# Mutating an antibody against a phage head completion protein

The target was a phage head completion protein from Eubacteriales, or possibly one domain of it. Its binding site spanned strands carrying Arg12, Glu14 and Thr33 to Lys39, plus a loop around His71.

Target sequence: MYIINPGEFKHRFELQELKIGIDVDNIPTKQLTTILMAKCRVRNNVASNKELDNGERTAITKIITARYPKHLVDFDVEDANRYKVLYNNKTYEVISMSNIREENKYLQINIGVTE

Starting antibody Fv: VH: EVQLVESGGGLIQPGGSLRLSCVVSGFTVSNYFMSWIRQAPGKGLEWVSVIFTVGEAFYADSVKGRFTISRDSSQNTLYLQMNSLRAEDTAVYYCARLRFYFDAWGQGTLVTVSS VL: DIQMTQSPSPLSASVGDRVTITCQASQDIGDDLNWYQQKPGKAPKLLIHDASSLQAGVPSRFSGSGSGTDFTFTISSLQPEDIATYYCQQFDEEQTTFGGGTKVEIK

Computed backbone of the complex, before any changes:
Amino acid sequence: MYIINPGEFKHRFELQELKIGIDVDNIPTKQLTTILMAKCRVRNNVASNKELDNGERTAITKIITARYPKHLVDFDVEDANRYKVLYNNKTYEVISMSNIREENKYLQINIGVTE
Amino acid sequence: EVQLVESGGGLIQPGGSLRLSCVVSGFTVSNYFMSWIRQAPGKGLEWVSVIFTVGEAFYADSVKGRFTISRDSSQNTLYLQMNSLRAEDTAVYYCARLRFYFDAWGQGTLVTVSS
Amino acid sequence: DIQMTQSPSPLSASVGDRVTITCQASQDIGDDLNWYQQKPGKAPKLLIHDASSLQAGVPSRFSGSGSGTDFTFTISSLQPEDIATYYCQQFDEEQTTFGGGTKVEIK
């Protein structure tokens, strides 16, 4: 039995989604847009590389635990490809997410880089 | 250069309505969390409202049901619709950009609610 | 709802003095606390974020410390241009709360 301790949520992160925006010249451009600003716990992970069918390698390098974002109506925990994470001024791929114990209280976000 | 310019303030009788505008430049209004903060003459800062990038909005209890925050991305403008105005709504109203803290502010526009 | 209690208010000090302002939260907010300076007739300006992180371009005489419920803002050597009102602010993306403010005056 283990307990999620939100007192350990001391790091800031942004959850981002790629959306169509308009640049200064009024030209439609895909842009990463922050949809959540929150505190989290970060654990480093010893990466194990996973080769995808297209030859890319994706590895989990960090594990984020945060509060479940109840205010995000269109949030889909099963659709990791919609999202990226900004942490310490670096953008990470979201590899997977889970609603911890399906309780709508805490979210785990597994993040990494693609070679 | 990031700029925020508020307008639409003025003298209005109690029970009246007024719409504030905040024209922003240097960023796209819908890509950031945006807030209104007010300051009654000689008093401290009071947060009023926030609108998220996804369009969801939150309000201080003192203005719920009377004020509505909105934006128009095509005009790069944030709005505050104020209805059923009361004397205690008299304040300078600032628009501000929120990213864990308010990192950019306008100059403010004065709203006076008086008979 | 979190309440922020700021003290002292007002505060008078001499040029060169160390100035200390405190802010207390009604519940544990970790380090989700920011400090702003507001000069008369101007919009507020961020000085310190995350309780202790100095914003770029802010003089090093300004500092912040604390976590949980008790926070301290310090000006190590008060300068004439530091006459202003200082506000703490608890960050919550759905509802933000400001302290009541501390007006700093030169004696």
């Amino acid at each position: 039995m283990y307990i999620i301790n939100p007192g350990e949520f001391k790091h800031r992160f942004e959850l981002q989604e790629l959306k169509i925006g308009i640049d200064v010249d009024n030209i439609p451009t895909k842009q990463l847009t922050t949809i959540l600003m929150a505190k989290c716990r970060v654990r480093n992970n010893v990466a194990s590389n996973k080769e995808l069918d297209n030859g890319e390698r994706t590895a989990i390098t960090k594990i984020i635990t945060a509060r479940y974002p109840k205010h995000l109506v269109d949030f889909d925990v099963e659709d990791a490809n919609r999202y990226k994470v900004l942490y310490n001024n670096k953008t990470y791929e979201v590899i997977s997410m889970s609603n911890i114990r399906e309780e709508n209280k805490y979210l785990q976000i597994n993040i990494g880089v693609t070679e | 250069e990031v700029q925020l310019v508020e307008s639409g303030g003025g003298l209005i009788q109690p029970g009246g309505s007024l719409r504030l505008s905040c024209v922003v430049s240097g960023f796209t209004v819908s890509n950031y969390f945006m807030s209104w903060i007010r300051q009654a003459p000689g008093k401290g800062l009071e947060w009023v409202s926030v609108i998220f990038t996804v369009g969801e909005a939150f309000y201080a209890d003192s203005v719920k049901g009377r004020f509505t925050i909105s934006r128009d991305s095509s005009q790069n403008t944030l709005y505050l619709q104020m209805n059923s105005l009361r004397a205690e709504d008299t304040a300078v109203y600032y628009c501000a950009r929120l990213r864990f803290y308010f990192d950019a502010w306008g100059q403010g526009t004065l709203v006076t609610v008086s008979s | 709802d979190i309440q922020m209690t700021q003290s002292p208010s007002p505060l008078s000090a001499s040029v060169g003095d160390r100035v200390t302002i405190t802010c207390q939260a009604s519940q544990d907010i970790g380090d989700d606390l920011n400090w702003y300076q507001q000069k008369p007739g101007k919009a507020p300006k961020l000085l310190i974020h995350d309780a202790s992180s100095l914003q770029a371009g802010v003089p090093s005489r300004f500092s912040g410390s604390g976590s949980g419920t008790d926070f301290t803002f310090t000006i190590s050597s008060l300068q004439p241009e530091d006459i202003a009102t200082y506000y703490c602010q608890q960050f919550d993306e759905e509802q933000t709360t400001f302290g009541g403010g501390t007006k700093v005056e030169i004696k």

Numbering runs sequentially along each chain. All structures and outcomes were model predictions, so experiments might show something different. Each variant was built on the best design so far, called the reference.

## 1. Heavy-chain Phe52Tyr, Arg99His and Phe100Leu; light-chain Glu94Asp

Predicted affinity after these mutations stood far below that of the reference, the starting antibody. On the target, Phe52 had packed against His71, Arg99 had formed a salt bridge with Glu14, and Phe100 had covered Arg12, Glu14, Met37 and Ala38. The variant had no reliable placement, and no single mutation could be blamed.

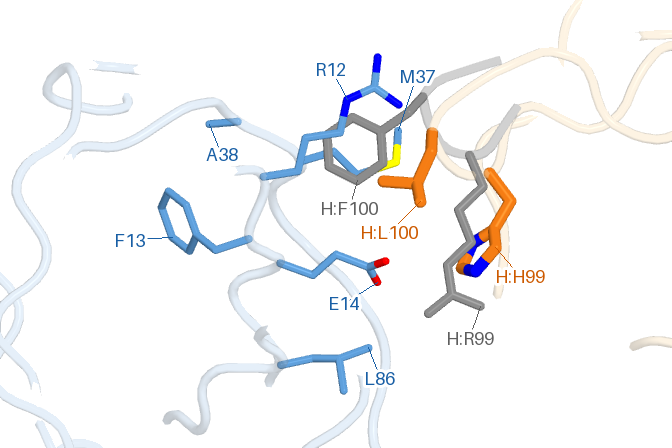
Heavy-chain Phe100Leu and Arg99His, overlaid on the earlier pose near target Arg12, Glu14 and Met37, with old side chains gray, new ones orange and target residues blue. Only one of the repeated predictions is pictured each time, with dashes for its possible hydrogen bonds; some don't hold up in repeat predictions, and the text doesn't count them.

## 2. Heavy-chain Leu98Val

Following Leu98Val, modelled binding was reduced. Leu98, in CDR-H3, had rested on target Met37. Valine may have been too short to reach it, though the variant's position was uncertain.

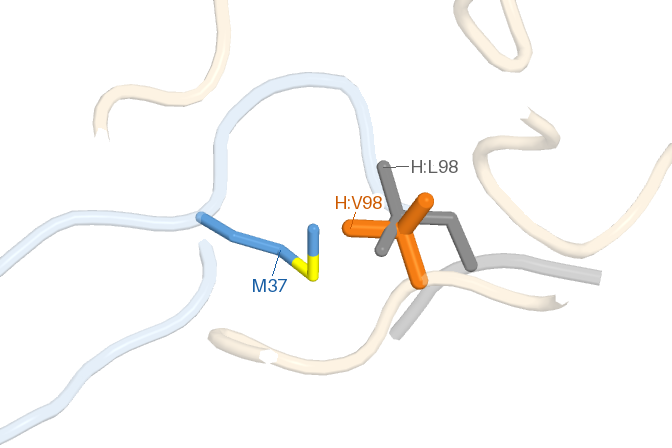
Heavy-chain Leu98Val beside target Met37.

## 3. Heavy-chain Phe33Trp

The Phe33Trp variant was predicted to bind much worse. Phe33, in CDR-H1, had lain against hydrophobic target residues Ile35 and Met37. No dependable pose emerged, but the larger ring may have upset a close fit.

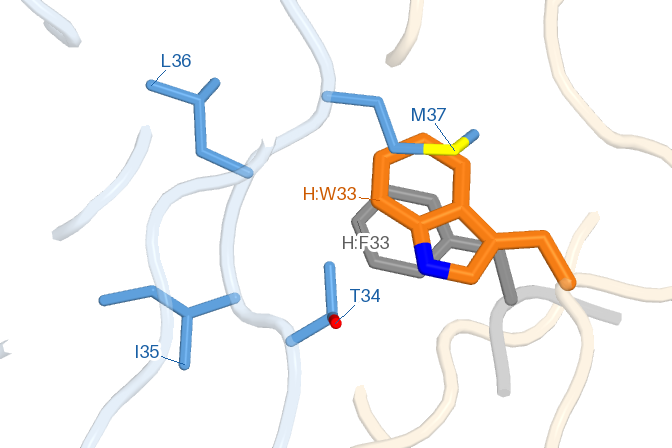
Heavy-chain Phe33Trp beside target Ile35 and Met37.

## 4. Heavy-chain Asn31Asp

The Asn31Asp form performed worse than the reference in the predictions. Asn31 had only grazed target Gln31 and Thr33, and the variant could not be placed confidently, so the contacts left this loss unexplained.

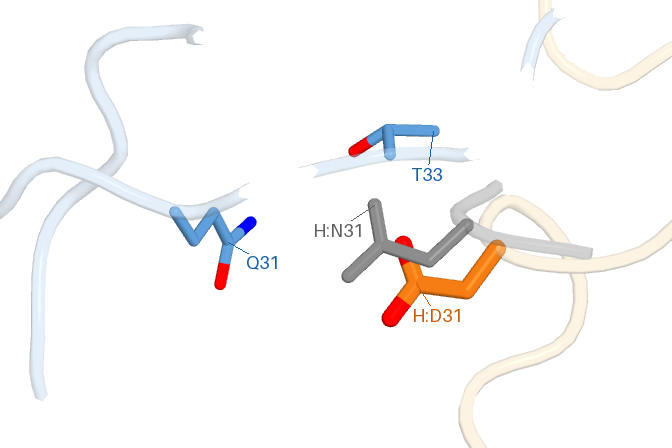
Heavy-chain Asn31Asp near target Gln31 and Thr33.

## 5. Heavy-chain Thr28Ser, Thr53Ser and Leu98Ile; light-chain Asp32Asn

Computed affinity after these mutations fell far below the reference's. The threonines had hydrogen-bonded to the target backbone at Ile22 and Thr34, Leu98 had touched Met37, and Asp32 had paired with Arg12 and Lys39. Conservative swaps may have added up, but the pose was too uncertain to show how.

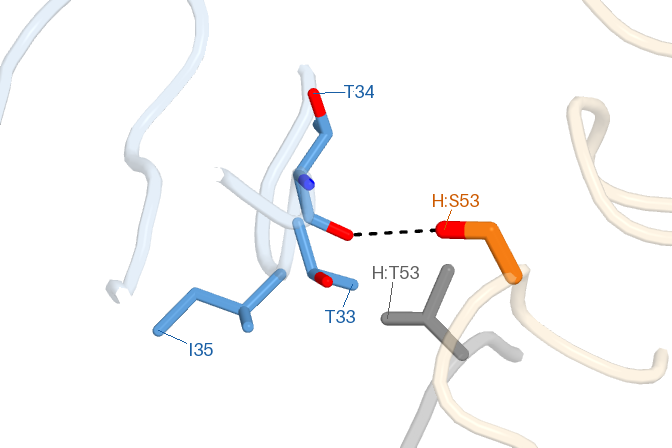
Heavy-chain Thr53Ser beside target Thr33, Thr34 and Ile35.

## 6. Heavy-chain Glu56Gln

Following Glu56Gln, predicted binding was greatly enhanced. Glu56, in CDR-H2, had simply leaned on target His71. Gln56 hydrogen-bonded to the backbone of His71 and Val73 and packed against Val73, probably because an amide can donate hydrogen bonds that a carboxylate cannot.

Heavy-chain Phe52 also reached target Leu72, while heavy-chain Phe58 and light-chain Glu93 engaged His71. This variant became the reference.

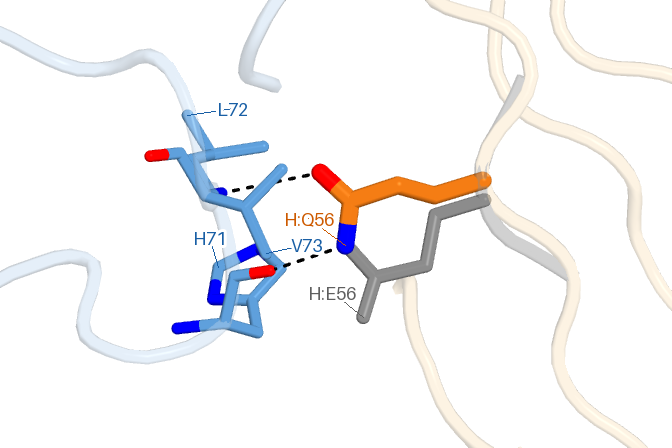
Heavy-chain Glu56Gln beside target His71, Leu72 and Val73.

## 7. Heavy-chain Phe52Asn

The Phe52Asn variant was expected to bind worse. The ring had packed against target His71 and Leu72, whereas asparagine made no lasting contact. A small polar group apparently could not replace that broad surface.

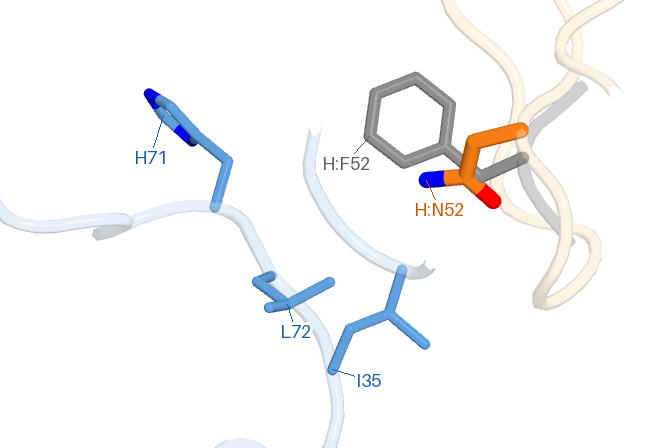
Heavy-chain Phe52Asn near target Ile35, His71 and Leu72.

## 8. Heavy-chain Leu98Asp

In the model, the Leu98Asp form performed far worse than the reference. No trustworthy pose was found, but a charge would be a poor neighbour for target Met37. Together with the valine result, this suggested that leucine's length and hydrophobicity both mattered.

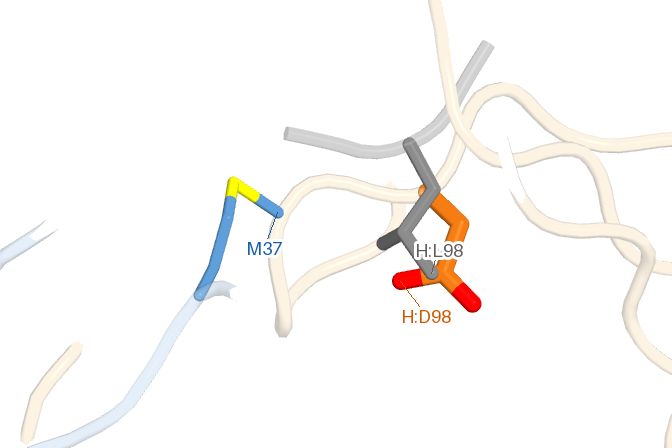
Heavy-chain Leu98Asp beside target Met37.

## 9. Heavy-chain Thr53Glu

Predicted affinity after Thr53Glu stood far below the reference's. Glutamate kept the hydrogen bond to the target's Thr34 backbone but packed against Thr34 instead of Thr33. Heavy-chain Phe33 and Val54 left target Ile35 for other contacts, and Gln56 lost its bond to Val73. The longer, charged side chain seemed to displace its neighbours.

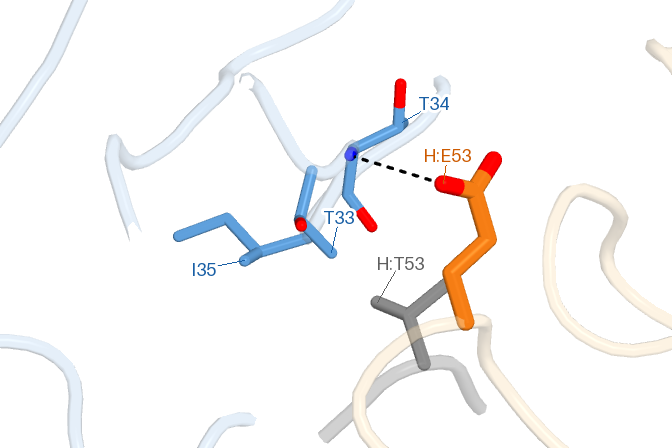
Heavy-chain Thr53Glu beside target Thr33, Thr34 and Ile35.

## 10. Light-chain Ser53Thr

Following Ser53Thr, computed binding was essentially unaltered. Neither side chain at this CDR-L2 position touched the target consistently, which probably explained the tolerance. Serine stayed.

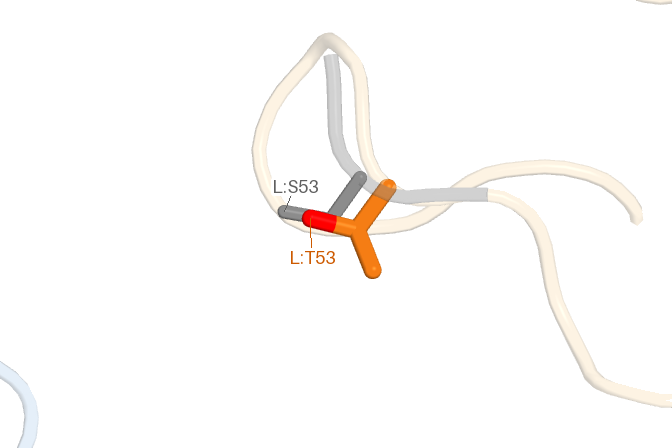
Light-chain Ser53Thr, with no target residue close enough to draw.

## 11. Light-chain Asp32Leu

The Asp32Leu variant was predicted to bind about as well as the reference. Leucine gave up the salt bridge to target Lys39 but still packed against it. Light-chain Glu93 traded hydrogen bonds with target Met37 and His71 for contacts with Ala38 and Lys39. The bridge seemed dispensable, perhaps because light-chain Asp31 also paired with that lysine. Aspartate stayed.

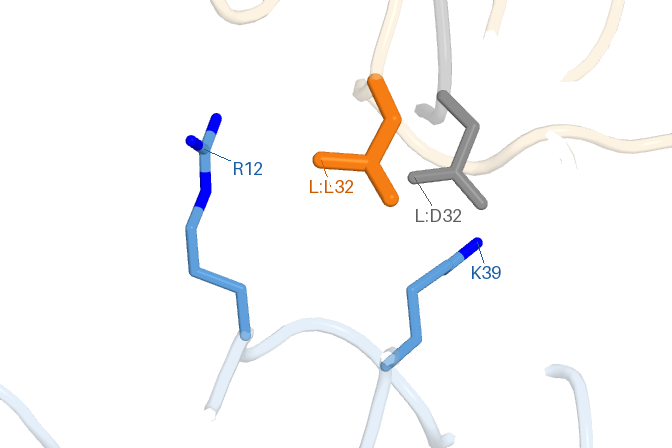
Light-chain Asp32Leu near target Arg12 and Lys39.

## 12. Heavy-chain Phe100Val

The Phe100Val form performed far worse than the reference in the calculations. Its placement was unresolved, but valine was presumably too small to span target Arg12, Glu14, Met37 and Ala38 as the ring had.

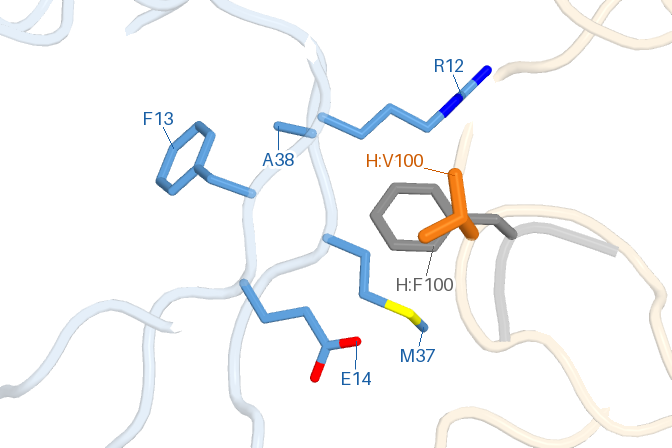
Heavy-chain Phe100Val near target Arg12, Glu14, Met37 and Ala38.

## 13. Heavy-chain Phe33Tyr, Arg99Lys and Phe100Met; light-chain Phe91Tyr

Modelled affinity after these mutations stood far below the reference's. All the original residues had packed against target Met37, and Arg99 had also paired with Glu14. Reshaping that cluster may have been too disruptive, although no credible pose showed it.

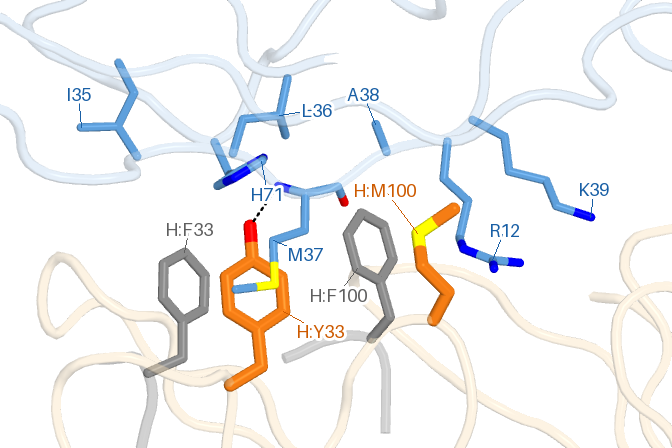
Heavy-chain Phe100Met and Phe33Tyr near target Arg12, Ile35 and Met37.

## 14. Heavy-chain Phe58Ile; light-chain Asp31Gly, Phe91Leu and Glu94Lys

Following these mutations, predicted binding was sharply reduced. On the target, Phe58 and Glu94 had contacted His71, Phe91 had touched Met37, and Asp31 had paired with Lys39. The variant's position was unclear, and lost rings could not be separated from altered charges.

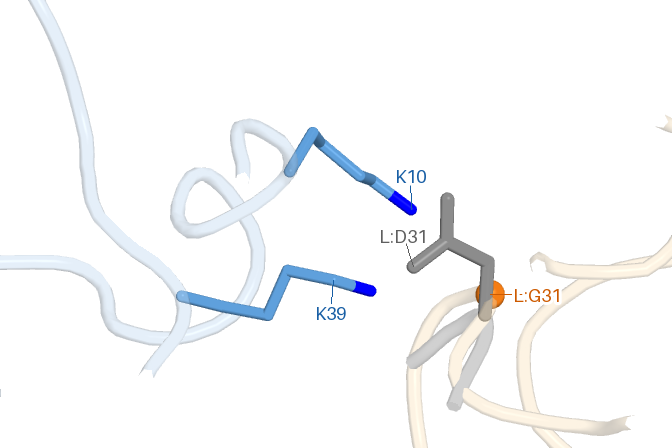
Light-chain Asp31Gly, overlaid on the earlier pose near target Lys10 and Lys39.

## 15. Heavy-chain Phe33Leu, Val54Pro and Phe58Leu; light-chain Phe91Arg

This variant was expected to bind much worse. Pro54 and Leu58 still touched target Ile35 and His71, respectively, but Leu33 lost hold of Ile35 and Met37. Arg91 hydrogen-bonded to the Met37 backbone instead of packing there, and heavy-chain Leu98 also left Met37. A new salt bridge from light-chain Asp92 to target Arg67 apparently could not offset the lost packing.

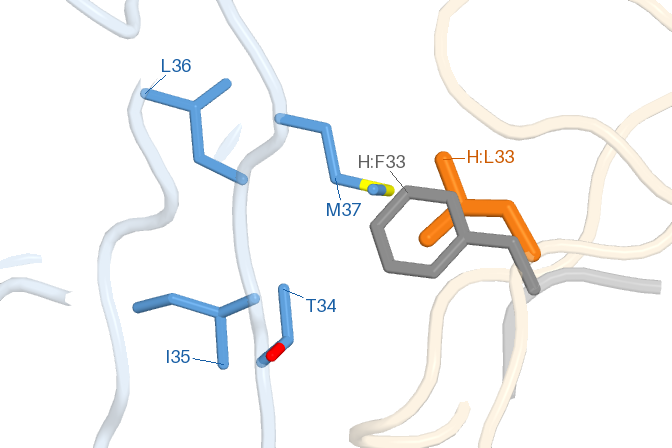
Heavy-chain Phe33Leu near target Ile35 and Met37.

## 16. Heavy-chain Tyr101Glu

The Tyr101Glu form performed better than the reference in the predictions. Tyrosine had merely brushed target Arg12, while glutamate formed a salt bridge with it, the likely source of the gain. This variant, retaining Gln56, became the reference.

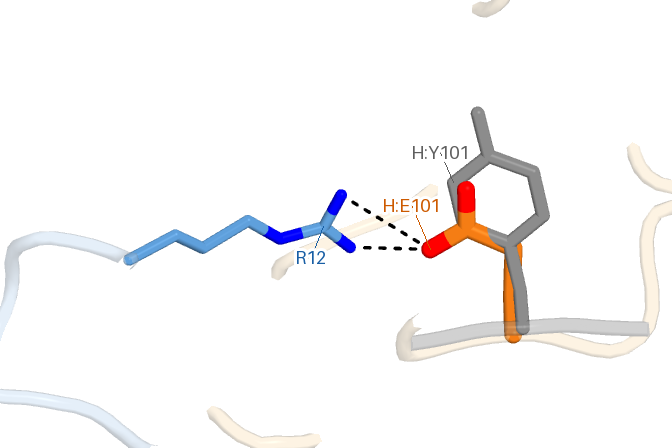
Heavy-chain Tyr101Glu beside target Arg12.

## 17. Heavy-chain Asn31Asp, Phe52Asp and Gln56Glu; light-chain Glu93Trp

Computed affinity after these mutations lay far below the reference's. Asp31 preserved a hydrogen bond to target Gln31, but Asp52 lost His71 and Leu72, and Glu56 lost the backbone bonds to the loop. Trp93 still packed against target Leu36 and His71, without glutamate's hydrogen bonds. The loss echoed earlier results at these heavy-chain positions, though individual shares were unknown.

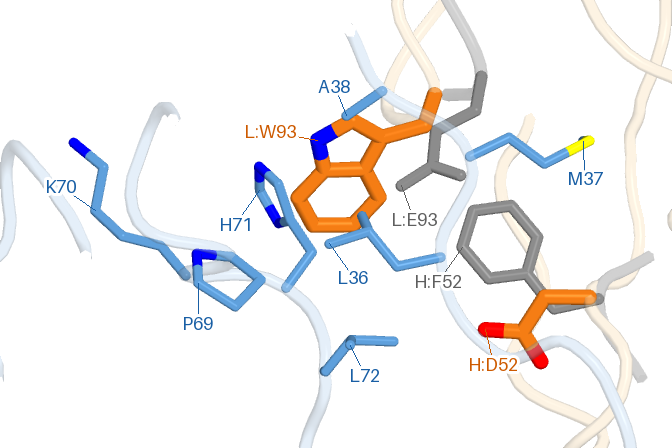
Light-chain Glu93Trp and heavy-chain Phe52Asp near target Leu36, Met37, His71 and Leu72.

## 18. Heavy-chain Val54Arg and Phe100Trp; light-chain Glu94Thr and Thr96Ser

Following these mutations, modelled binding was enhanced. Arg54 kept valine's packing on target Ile35 and added a salt bridge to Glu17 and hydrogen bonds to Tyr83 and the Asp74 backbone, despite lying near positively charged Arg82. Trp100 covered the same patch as phenylalanine and added a hydrogen bond to target Glu14.

Thr94 touched target His71 without the former hydrogen bond, and position 96 remained out of steady contact. Heavy-chain Ser30 and Thr53 gained backbone hydrogen bonds to target Lys19. The added polar contacts plausibly helped, but no mutation was tested alone. All were carried forward.

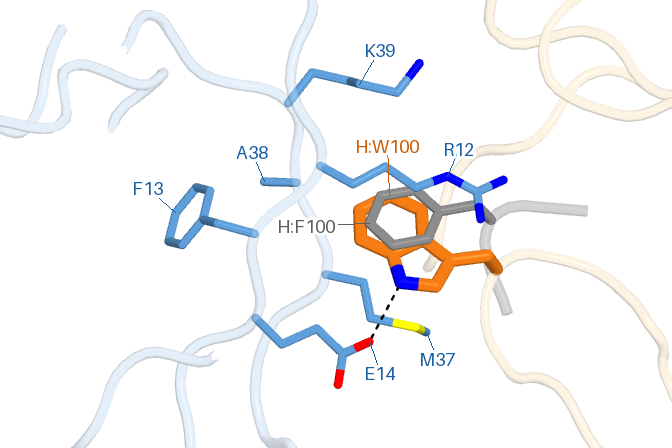
Heavy-chain Phe100Trp beside target Arg12, Glu14, Met37 and Ala38.

## What the predictions favored

Variant 18 was the best overall, with a confidently modelled interface and far stronger predicted binding than the start. It combined heavy-chain Val54Arg, Glu56Gln, Phe100Trp and Tyr101Glu with light-chain Glu94Thr and Thr96Ser.

Final sequence: VH: EVQLVESGGGLIQPGGSLRLSCVVSGFTVSNYFMSWIRQAPGKGLEWVSVIFTRGQAFYADSVKGRFTISRDSSQNTLYLQMNSLRAEDTAVYYCARLRWEFDAWGQGTLVTVSS VL: DIQMTQSPSPLSASVGDRVTITCQASQDIGDDLNWYQQKPGKAPKLLIHDASSLQAGVPSRFSGSGSGTDFTFTISSLQPEDIATYYCQQFDETQSTFGGGTKVEIK

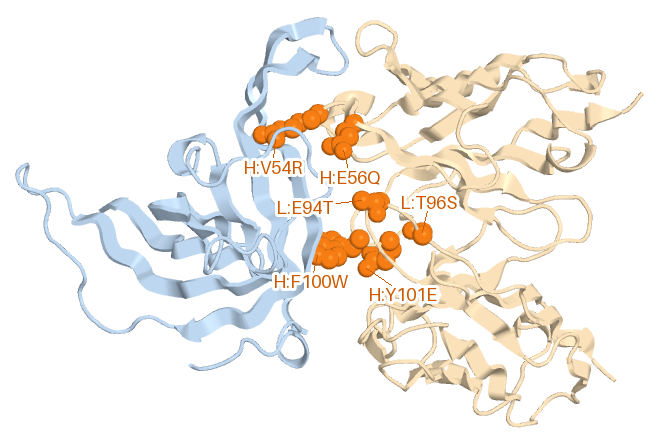
The final complex, with the target pale blue, the antibody pale orange and side chains differing from the start as orange spheres.

Around target Ile35 and Met37, the predictions favored closely fitted hydrophobic residues: heavy-chain Phe33 and Leu98, a large aromatic at heavy-chain 100, and probably light-chain Phe91. The target's His71 loop suited an aromatic at heavy-chain 52 and a hydrogen-bond donor, glutamine, at 56.

Complementary charges surrounded this core. Heavy-chain Glu101 met target Arg12, light-chain aspartates met Lys39, and heavy-chain Arg99 and Arg54 met Glu14 and Glu17, though neither arginine's contribution was isolated. Light-chain positions 32 and 53 tolerated the single mutations tried.

The predictions argued against shrinking heavy-chain residues 52, 98 or 100, enlarging Phe33, and placing acids at heavy-chain 31, 52, 53, 56 or 98.